Side-chain swaps in a minibinder against a TfoX protein

The target is a TfoX C-terminal domain-containing protein, or possibly one domain of it.

Target sequence: MGELSTLPNIGKTVEQQLNQVGIETIEQLTDIGSRGAWSRIKSIDHSACINRLYALEGAIEGIRWHNLSEEVKEELKDFYNTFK

Starting minibinder: SARLEGLTLAQIRELLEAVVERPMVGTEELFHQLSKARGPETSAELEAFFEGAEEPGYEEAMAARIKRILREAFPAQRAEVEAIAAELDDIINR

Here is the predicted structure of the unmutated complex.
Amino acid sequence: MGELSTLPNIGKTVEQQLNQVGIETIEQLTDIGSRGAWSRIKSIDHSACINRLYALEGAIEGIRWHNLSEEVKEELKDFYNTFK
Amino acid sequence: SARLEGLTLAQIRELLEAVVERPMVGTEELFHQLSKARGPETSAELEAFFEGAEEPGYEEAMAARIKRILREAFPAQRAEVEAIAAELDDIINR
């Protein structure tokens, strides 16, 4: 079991995708950020959607993605919409 | 047997192991993988669900969608699908 799946919101599948795009540690995920990590995953998995972006940010913040502030969710949604 | 694109019942049982270990995260991963395997229109369905378009009971609504997908995809394997559905219900109702 890898380090990333110990975080909230991240299970085995998302961890495998993060590893595929060169992100293996919590430090790497934090340095790259939720937007950067999501963009890499989207390039290998077109089904990546808004919940995965929220999941990555929540993992970095150490909380379930439902508990992200409305301000953060709105900022992430604005970013997500630039990739549609 | 019939299957979702690139996903077999054996692989779905493996995802269920993750559901037992981490119920909410595992169920979200299972739902995403099933939705992805259904085909190219999955993004709109996933967005609608996660934007709160479903009625109350997020976990129950997600489980209901998972069960519907499995029943539609594996009609010839009803006993196995219903066993998976029952296990999912048991985990969600804890």

All structures and outcomes here are computed predictions, and none has been checked by experiment.

Q: In the starting design, the first parent, Glu29 hydrogen-bonds to the target backbone at Gly11 and Lys12 and lies against Thr13, while binder Tyr58 rests on target His66. Does E29L/Y58L hurt predicted binding?

A: Yes, it hurts badly, and the mutant cannot be placed reliably on the target. Leucine cannot replace the glutamate's hydrogen bonds or the tyrosine's flat ring, so either swap could be responsible.

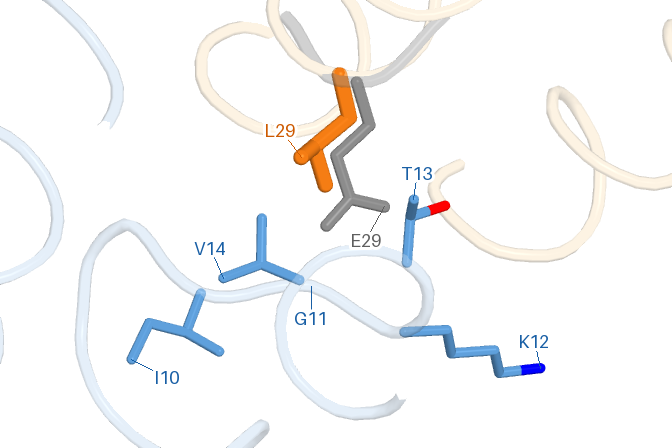
E29L on the parent's pose, with the old side chain gray, the new one orange and target residues Ile10 to Val14 blue. These views use one predicted model apiece and draw its polar contacts as dashes; the text counts only contacts that most of the models share.

Q: Ala18, in the binder's first helix, has no steady contact with the target. If A18D goes in, is the modelled complex more or less stable?

A: Much more stable in the model, and this mutant becomes the parent. Asp18 forms a salt bridge with target Lys12, and binder Glu29 gains another with target Arg52. The new charge pair probably anchors the first helix and helps seat the second.

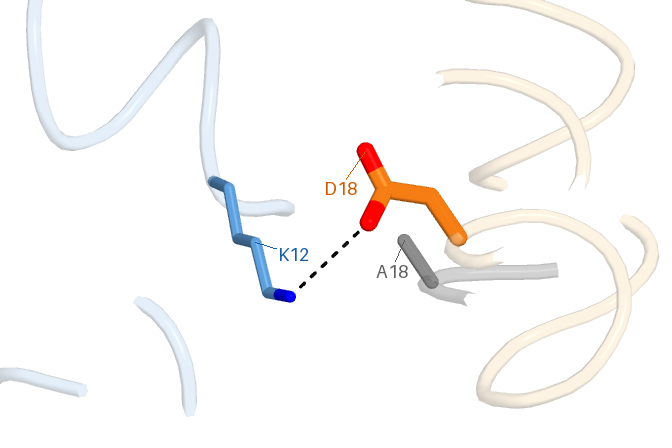
A18D beside target Lys12.

Q: Binder Val25 touches target Asn9, His32 hydrogen-bonds to target Ser47, Glu47 meets target Tyr80 and Lys84, and Tyr58 leans on target His66. If the parent acquires V25E/H32N/E47Q/Y58F, which way does predicted binding move?

A: Sharply downward, most likely, and no dependable complex emerges. Gln47 lacks the charge for the salt bridge to target Lys84, Asn32 has a shorter reach, and Glu25 brings charge to a packing position. Their effects cannot be separated.

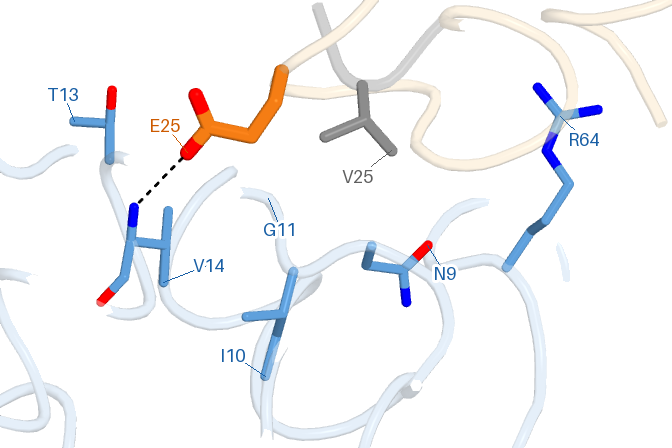
V25E with target Asn9, Thr13 and Arg64.

Q: From a binder loop, Arg22 hydrogen-bonds to the target backbone at Ser5, Leu7 and Ile10. Claim: the R22Q mutant is a better predicted binder than the parent. Agree or disagree?

A: Disagree; it is predicted to be about equal, and the parent stays. Gln22 keeps only the bond to target Ile10, which suggests that arginine's other bonds add little overall.

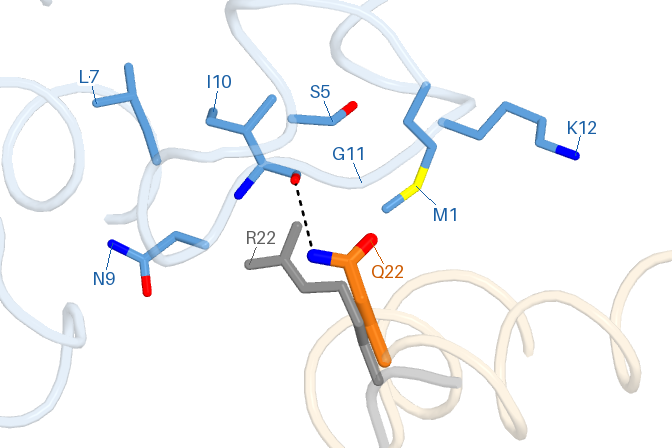
R22Q with target Ser5, Leu7 and Ile10.

Q: Binder Val20 has no steady partner, Arg22 bonds to the target backbone, His32 holds target Ser47, and Gln33 grazes target Thr13. Might V20D/R22D/H32N/Q33Y make for a weaker predicted binder?

A: Yes, a far weaker one is predicted, with no trustworthy placement. This mutant shares H32N with an earlier poor one, hinting that the histidine matters, though neither tests that swap alone.

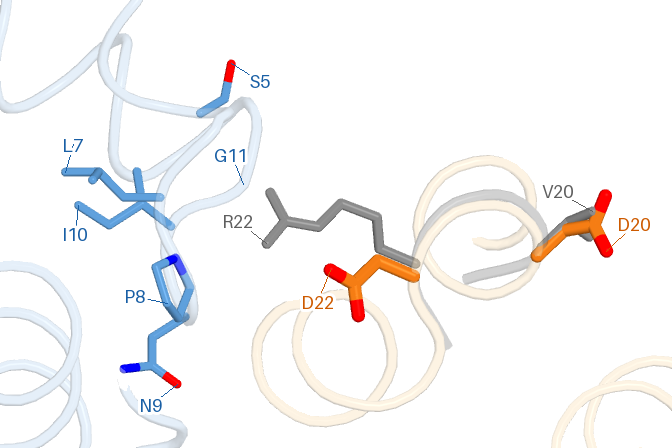
R22D and V20D on the parent's pose, near target Ser5, Leu7 and Ile10.

Q: Binder His32 bonds to target Ser47, Gln33 brushes target Thr13, Phe50 sits against target Asn51 and Trp65, and Glu72 makes no lasting contact. Does H32N/Q33R/F50Q/E72K hurt predicted binding?

A: Yes, severely, and the model finds no convincing complex. Trading two rings for polar amides plausibly removes packing from both the second and third helices, but no single swap can be blamed.

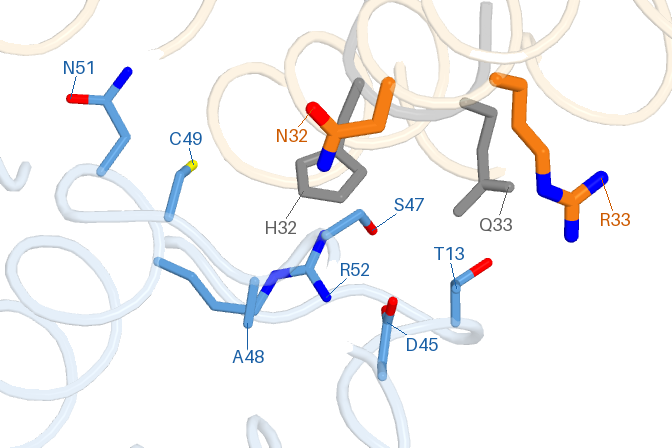
H32N and Q33R with target Thr13, Ser47 and Arg52.

Q: Binder Lys36 pairs with target Asp45 and touches Ser47 there, while binder Glu47 pairs with target Lys84 and touches Tyr80. With K36N/E47Y, is the modelled complex more or less stable?

A: Far less stable in the model, with its arrangement left uncertain. Each swap takes away the binder's half of a salt bridge, so lost charge pairing is the likely cause.

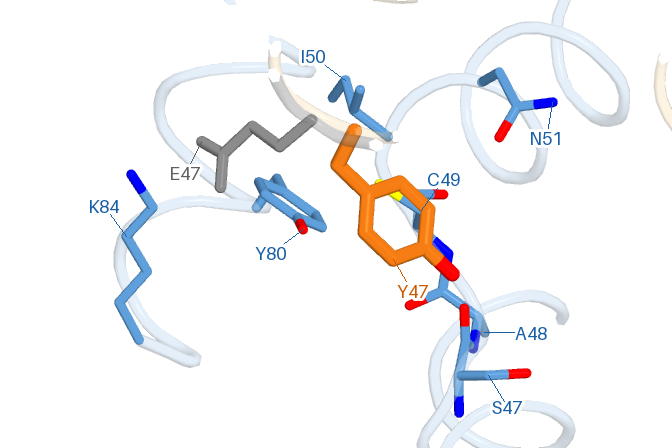
E47Y on the parent's pose, with target Cys49, Tyr80 and Lys84.

Q: Binder Asp18 forms a salt bridge with target Lys12. Supposing the parent acquires D18T, where does predicted binding go?

A: Steeply downward, most likely, and the mutant has no reliable docking position. Neutral threonine, like alanine, does much worse here than aspartate, which points to the negative charge as the useful feature.

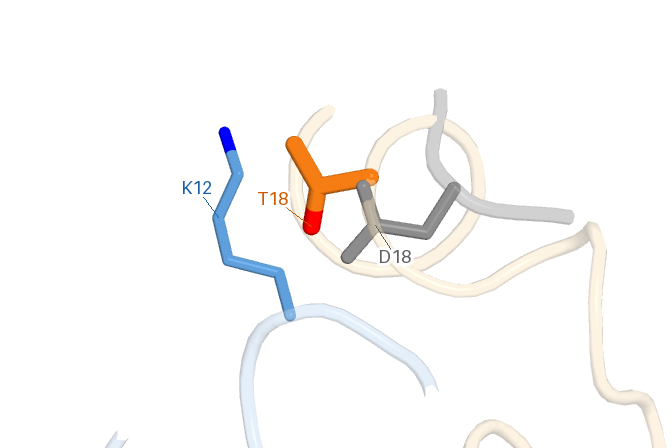
D18T beside target Lys12.

Q: Binder Arg22 and His32 hydrogen-bond to the target, Gln33 skims target Thr13, and Phe50 presses on target Asn51 and Trp65. Claim: R22W/H32T/Q33N/F50W improves on the parent's predicted binding. Agree or disagree?

A: Disagree; it is expected to bind much worse, and no clear complex forms. Threonine may be too short to reach target Ser47, and either tryptophan may be too bulky, but these remain guesses.

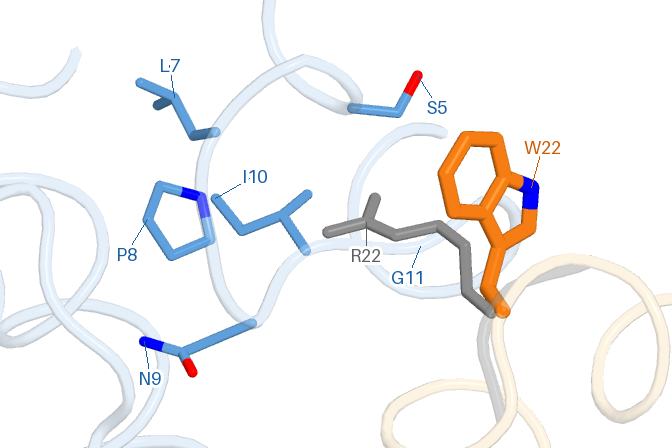
R22W on the parent's pose, near target Ser5, Leu7 and Ile10.

Q: Binder Arg22 reaches the target backbone, and Glu47 contacts target Tyr80 and Lys84. Could you tell me whether R22Q/E47W weakens predicted binding?

A: Yes, greatly, leaving no credible placement. Since R22Q alone changes little, E47W is the probable cause. Tryptophan cannot form the salt bridge to target Lys84 and may crowd the site.

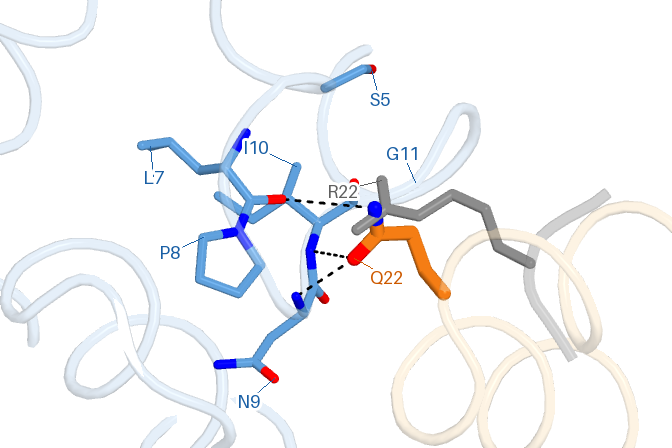
R22Q with target Ser5 and Leu7 to Gly11.

Q: Binder Glu21 has no regular contact, Lys36 pairs with target Asp45, Phe50 meets target Asn51 and Trp65, and Tyr58 meets target His66. Does E21Y/K36L/F50I/Y58N hurt predicted binding?

A: Yes, by a wide margin, and the mutant's position is unresolved. A charged partner and two aromatic rings leave the interface together, and any of those losses could contribute.

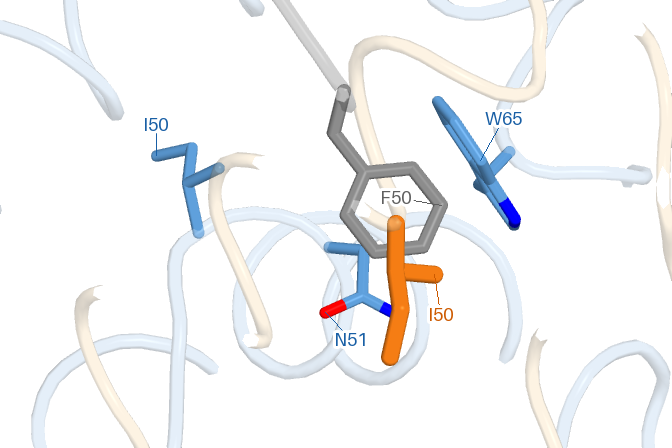
F50I on the parent's pose, with target Ile50, Asn51 and Trp65.

Q: In the binder's third helix, Ser43 has no steady contact and Glu51 forms a salt bridge with target Lys77. If S43Q/E51M goes in, is the modelled complex more or less stable?

A: More stable in the model, so this mutant is the new parent. Met51 nestles against target Ile50, Lys77 and Tyr80, Gln43 just brushes target Ser47, and binder Glu47 now touches target Cys49. A flexible nonpolar chain may suit this patch better than an exposed charge pair, although Gln43 could share the credit.

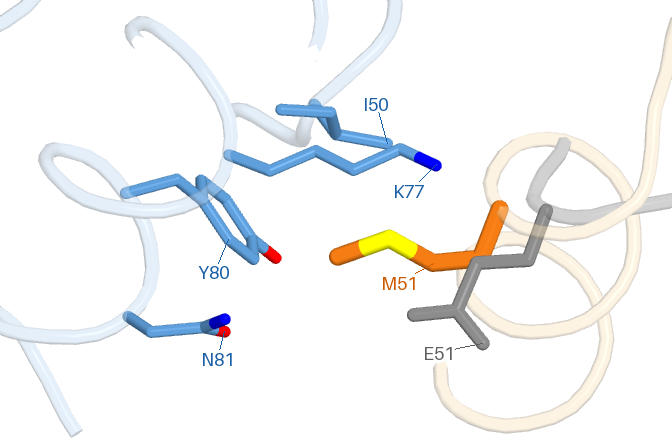
E51M with target Ile50, Lys77, Tyr80 and Asn81.

Q: Binder Glu14 has no steady partner, Arg22 bonds to the target backbone, Met24 grazes target Arg64, and Tyr58 rests on target His66. If the parent acquires E14D/R22D/M24D/Y58F, which way does predicted binding move?

A: Upward, most likely, and all four swaps pass into the parent. Asp24 lies against target Arg64, and Phe58 reaches target Trp65 as well as His66, while Asp14 and Asp22 make no steady contact. Binder His32 gains packing with target Arg52, and Met51 gains a backbone hydrogen bond with target Lys77. Negative charge near an arginine and broader ring packing may both help, though neither is isolated. R22D and Y58F, each seen earlier in a poor mutant, are tolerated in this setting.

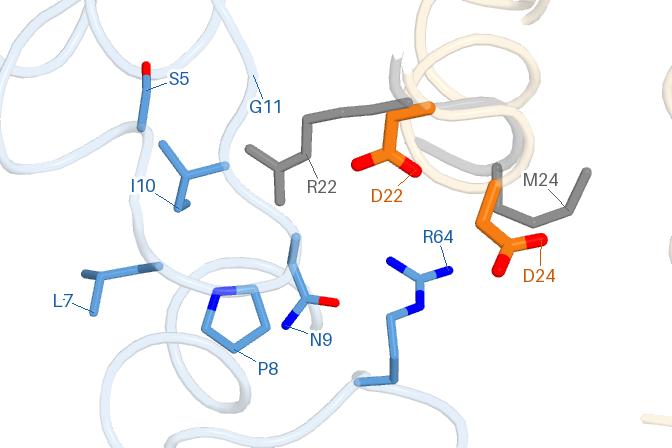
R22D and M24D with target Ser5, Leu7, Ile10 and Arg64.

Q: Binder Asp24 touches target Arg64, and Glu47, Phe50 and Met51 together cover target Cys49 to Asn51, Trp65, Lys77, Tyr80 and Lys84. Claim: D24K/E47Y/F50S/M51I gives a better predicted binder than the parent. Agree or disagree?

A: Disagree; predicted binding is far worse, with no well-defined complex. Lys24 may repel target Arg64, while the third helix loses a charge, the phenyl ring and a flexible chain at once.

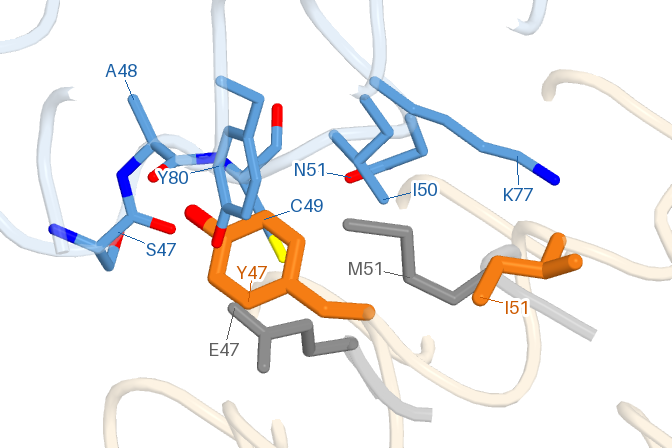
E47Y and M51I on the parent's pose, with target Cys49, Ile50, Lys77 and Tyr80.

Q: Binder Arg38 makes no lasting contact, and Phe50 lies against target Asn51 and Trp65. I wonder, does R38K/F50M make this a weaker predicted binder?

A: Yes, much weaker by prediction, and its placement is unreliable. R38K keeps the charge at a position with no steady partner, so suspicion falls on F50M. Methionine is nonpolar but offers target Trp65 no aromatic ring.

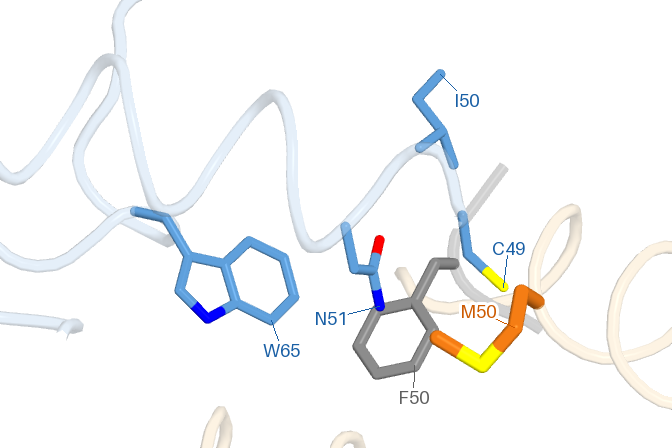
F50M with target Cys49, Ile50, Asn51 and Trp65.

Q: Binder Leu46 rests on target Cys49, and Glu54, in a binder loop, hydrogen-bonds to target His66 and pairs with target Lys73. Does L46V/E54R hurt predicted binding?

A: Yes, heavily, although the complex can still be modelled. Val46 loses touch with the target. Arg54 bonds to target His66 and leans on Trp65, but the salt bridge to Lys73 is gone. Binder Glu47 also lets go of target Cys49 and Lys84, and His32 shifts its packing from target Arg52 to Ser47. The shorter side chain and reversed charge may together unseat the third helix.

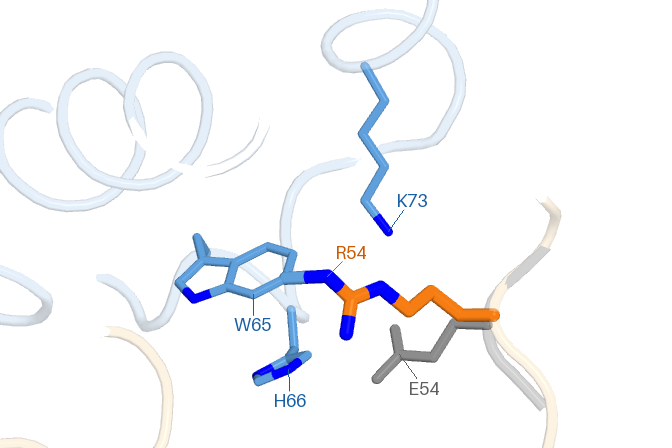
E54R with target Trp65, His66 and Lys73.

Q: Binder Lys36 contacts target Asp45 and Ser47, and Phe50 contacts target Asn51 and Trp65. With K36H/F50M, is the modelled complex more or less stable?

A: Much less stable in the model, with no settled arrangement. Histidine, shorter and mostly neutral, is probably a poor partner for target Asp45. F50M again accompanies a large drop, though it is never tested alone.

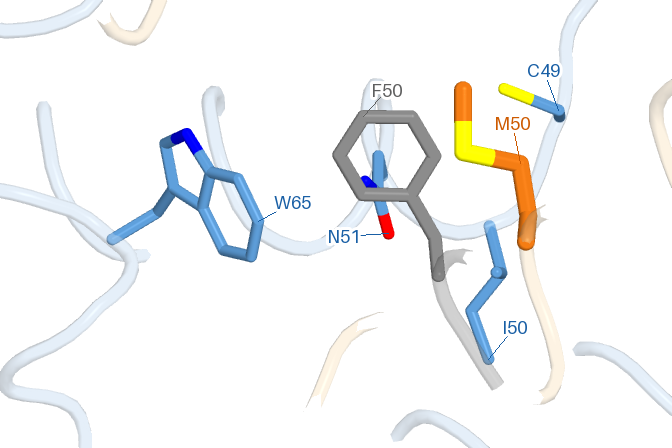
F50M near target Asn51 and Trp65.

The best design overall carries E14D/A18D/R22D/M24D/S43Q/E51M/Y58F. It is predicted to bind far better than the start, and its interface is modelled with confidence.

Final sequence: SARLEGLTLAQIRDLLEDVVEDPDVGTEELFHQLSKARGPETQAELEAFFMGAEEPGFEEAMAARIKRILREAFPAQRAEVEAIAAELDDIINR

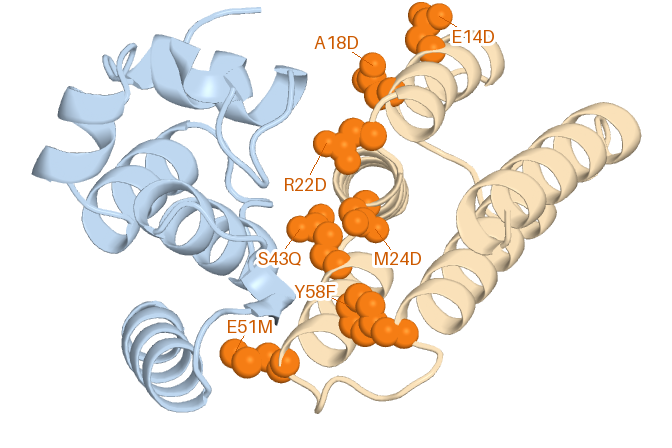
The whole final complex, with the target pale blue, the binder pale orange and the side chains that differ from the start as orange spheres.

The predictions favor a binder that meets this target's basic residues with acids. Binder Glu28, Glu29, Glu47 and Glu54 pair with target Arg64, Arg52, Lys84 and Lys73 respectively, and Asp24 also sits by target Arg64. Aspartate at binder position 18 is the only gain traced to a single swap, although its bridge to target Lys12 is not among the final model's steady contacts. In the binder's second helix, the best designs keep Lys36 opposite target Asp45 and His32 hydrogen-bonded to target Ser47.

For packing, the predictions favor binder Leu46 on target Cys49, Met51 among target Ile50, Lys77 and Tyr80, and phenylalanines at binder positions 50 and 58 around target Trp65. Binder position 22 can do without arginine's hydrogen bonds. The changes to avoid are neutralizing or reversing the charges at binder positions 18, 29, 36, 47 and 54, shortening Leu46, and replacing His32 or Phe50. Except at position 18, those warnings rest on mutants with several swaps.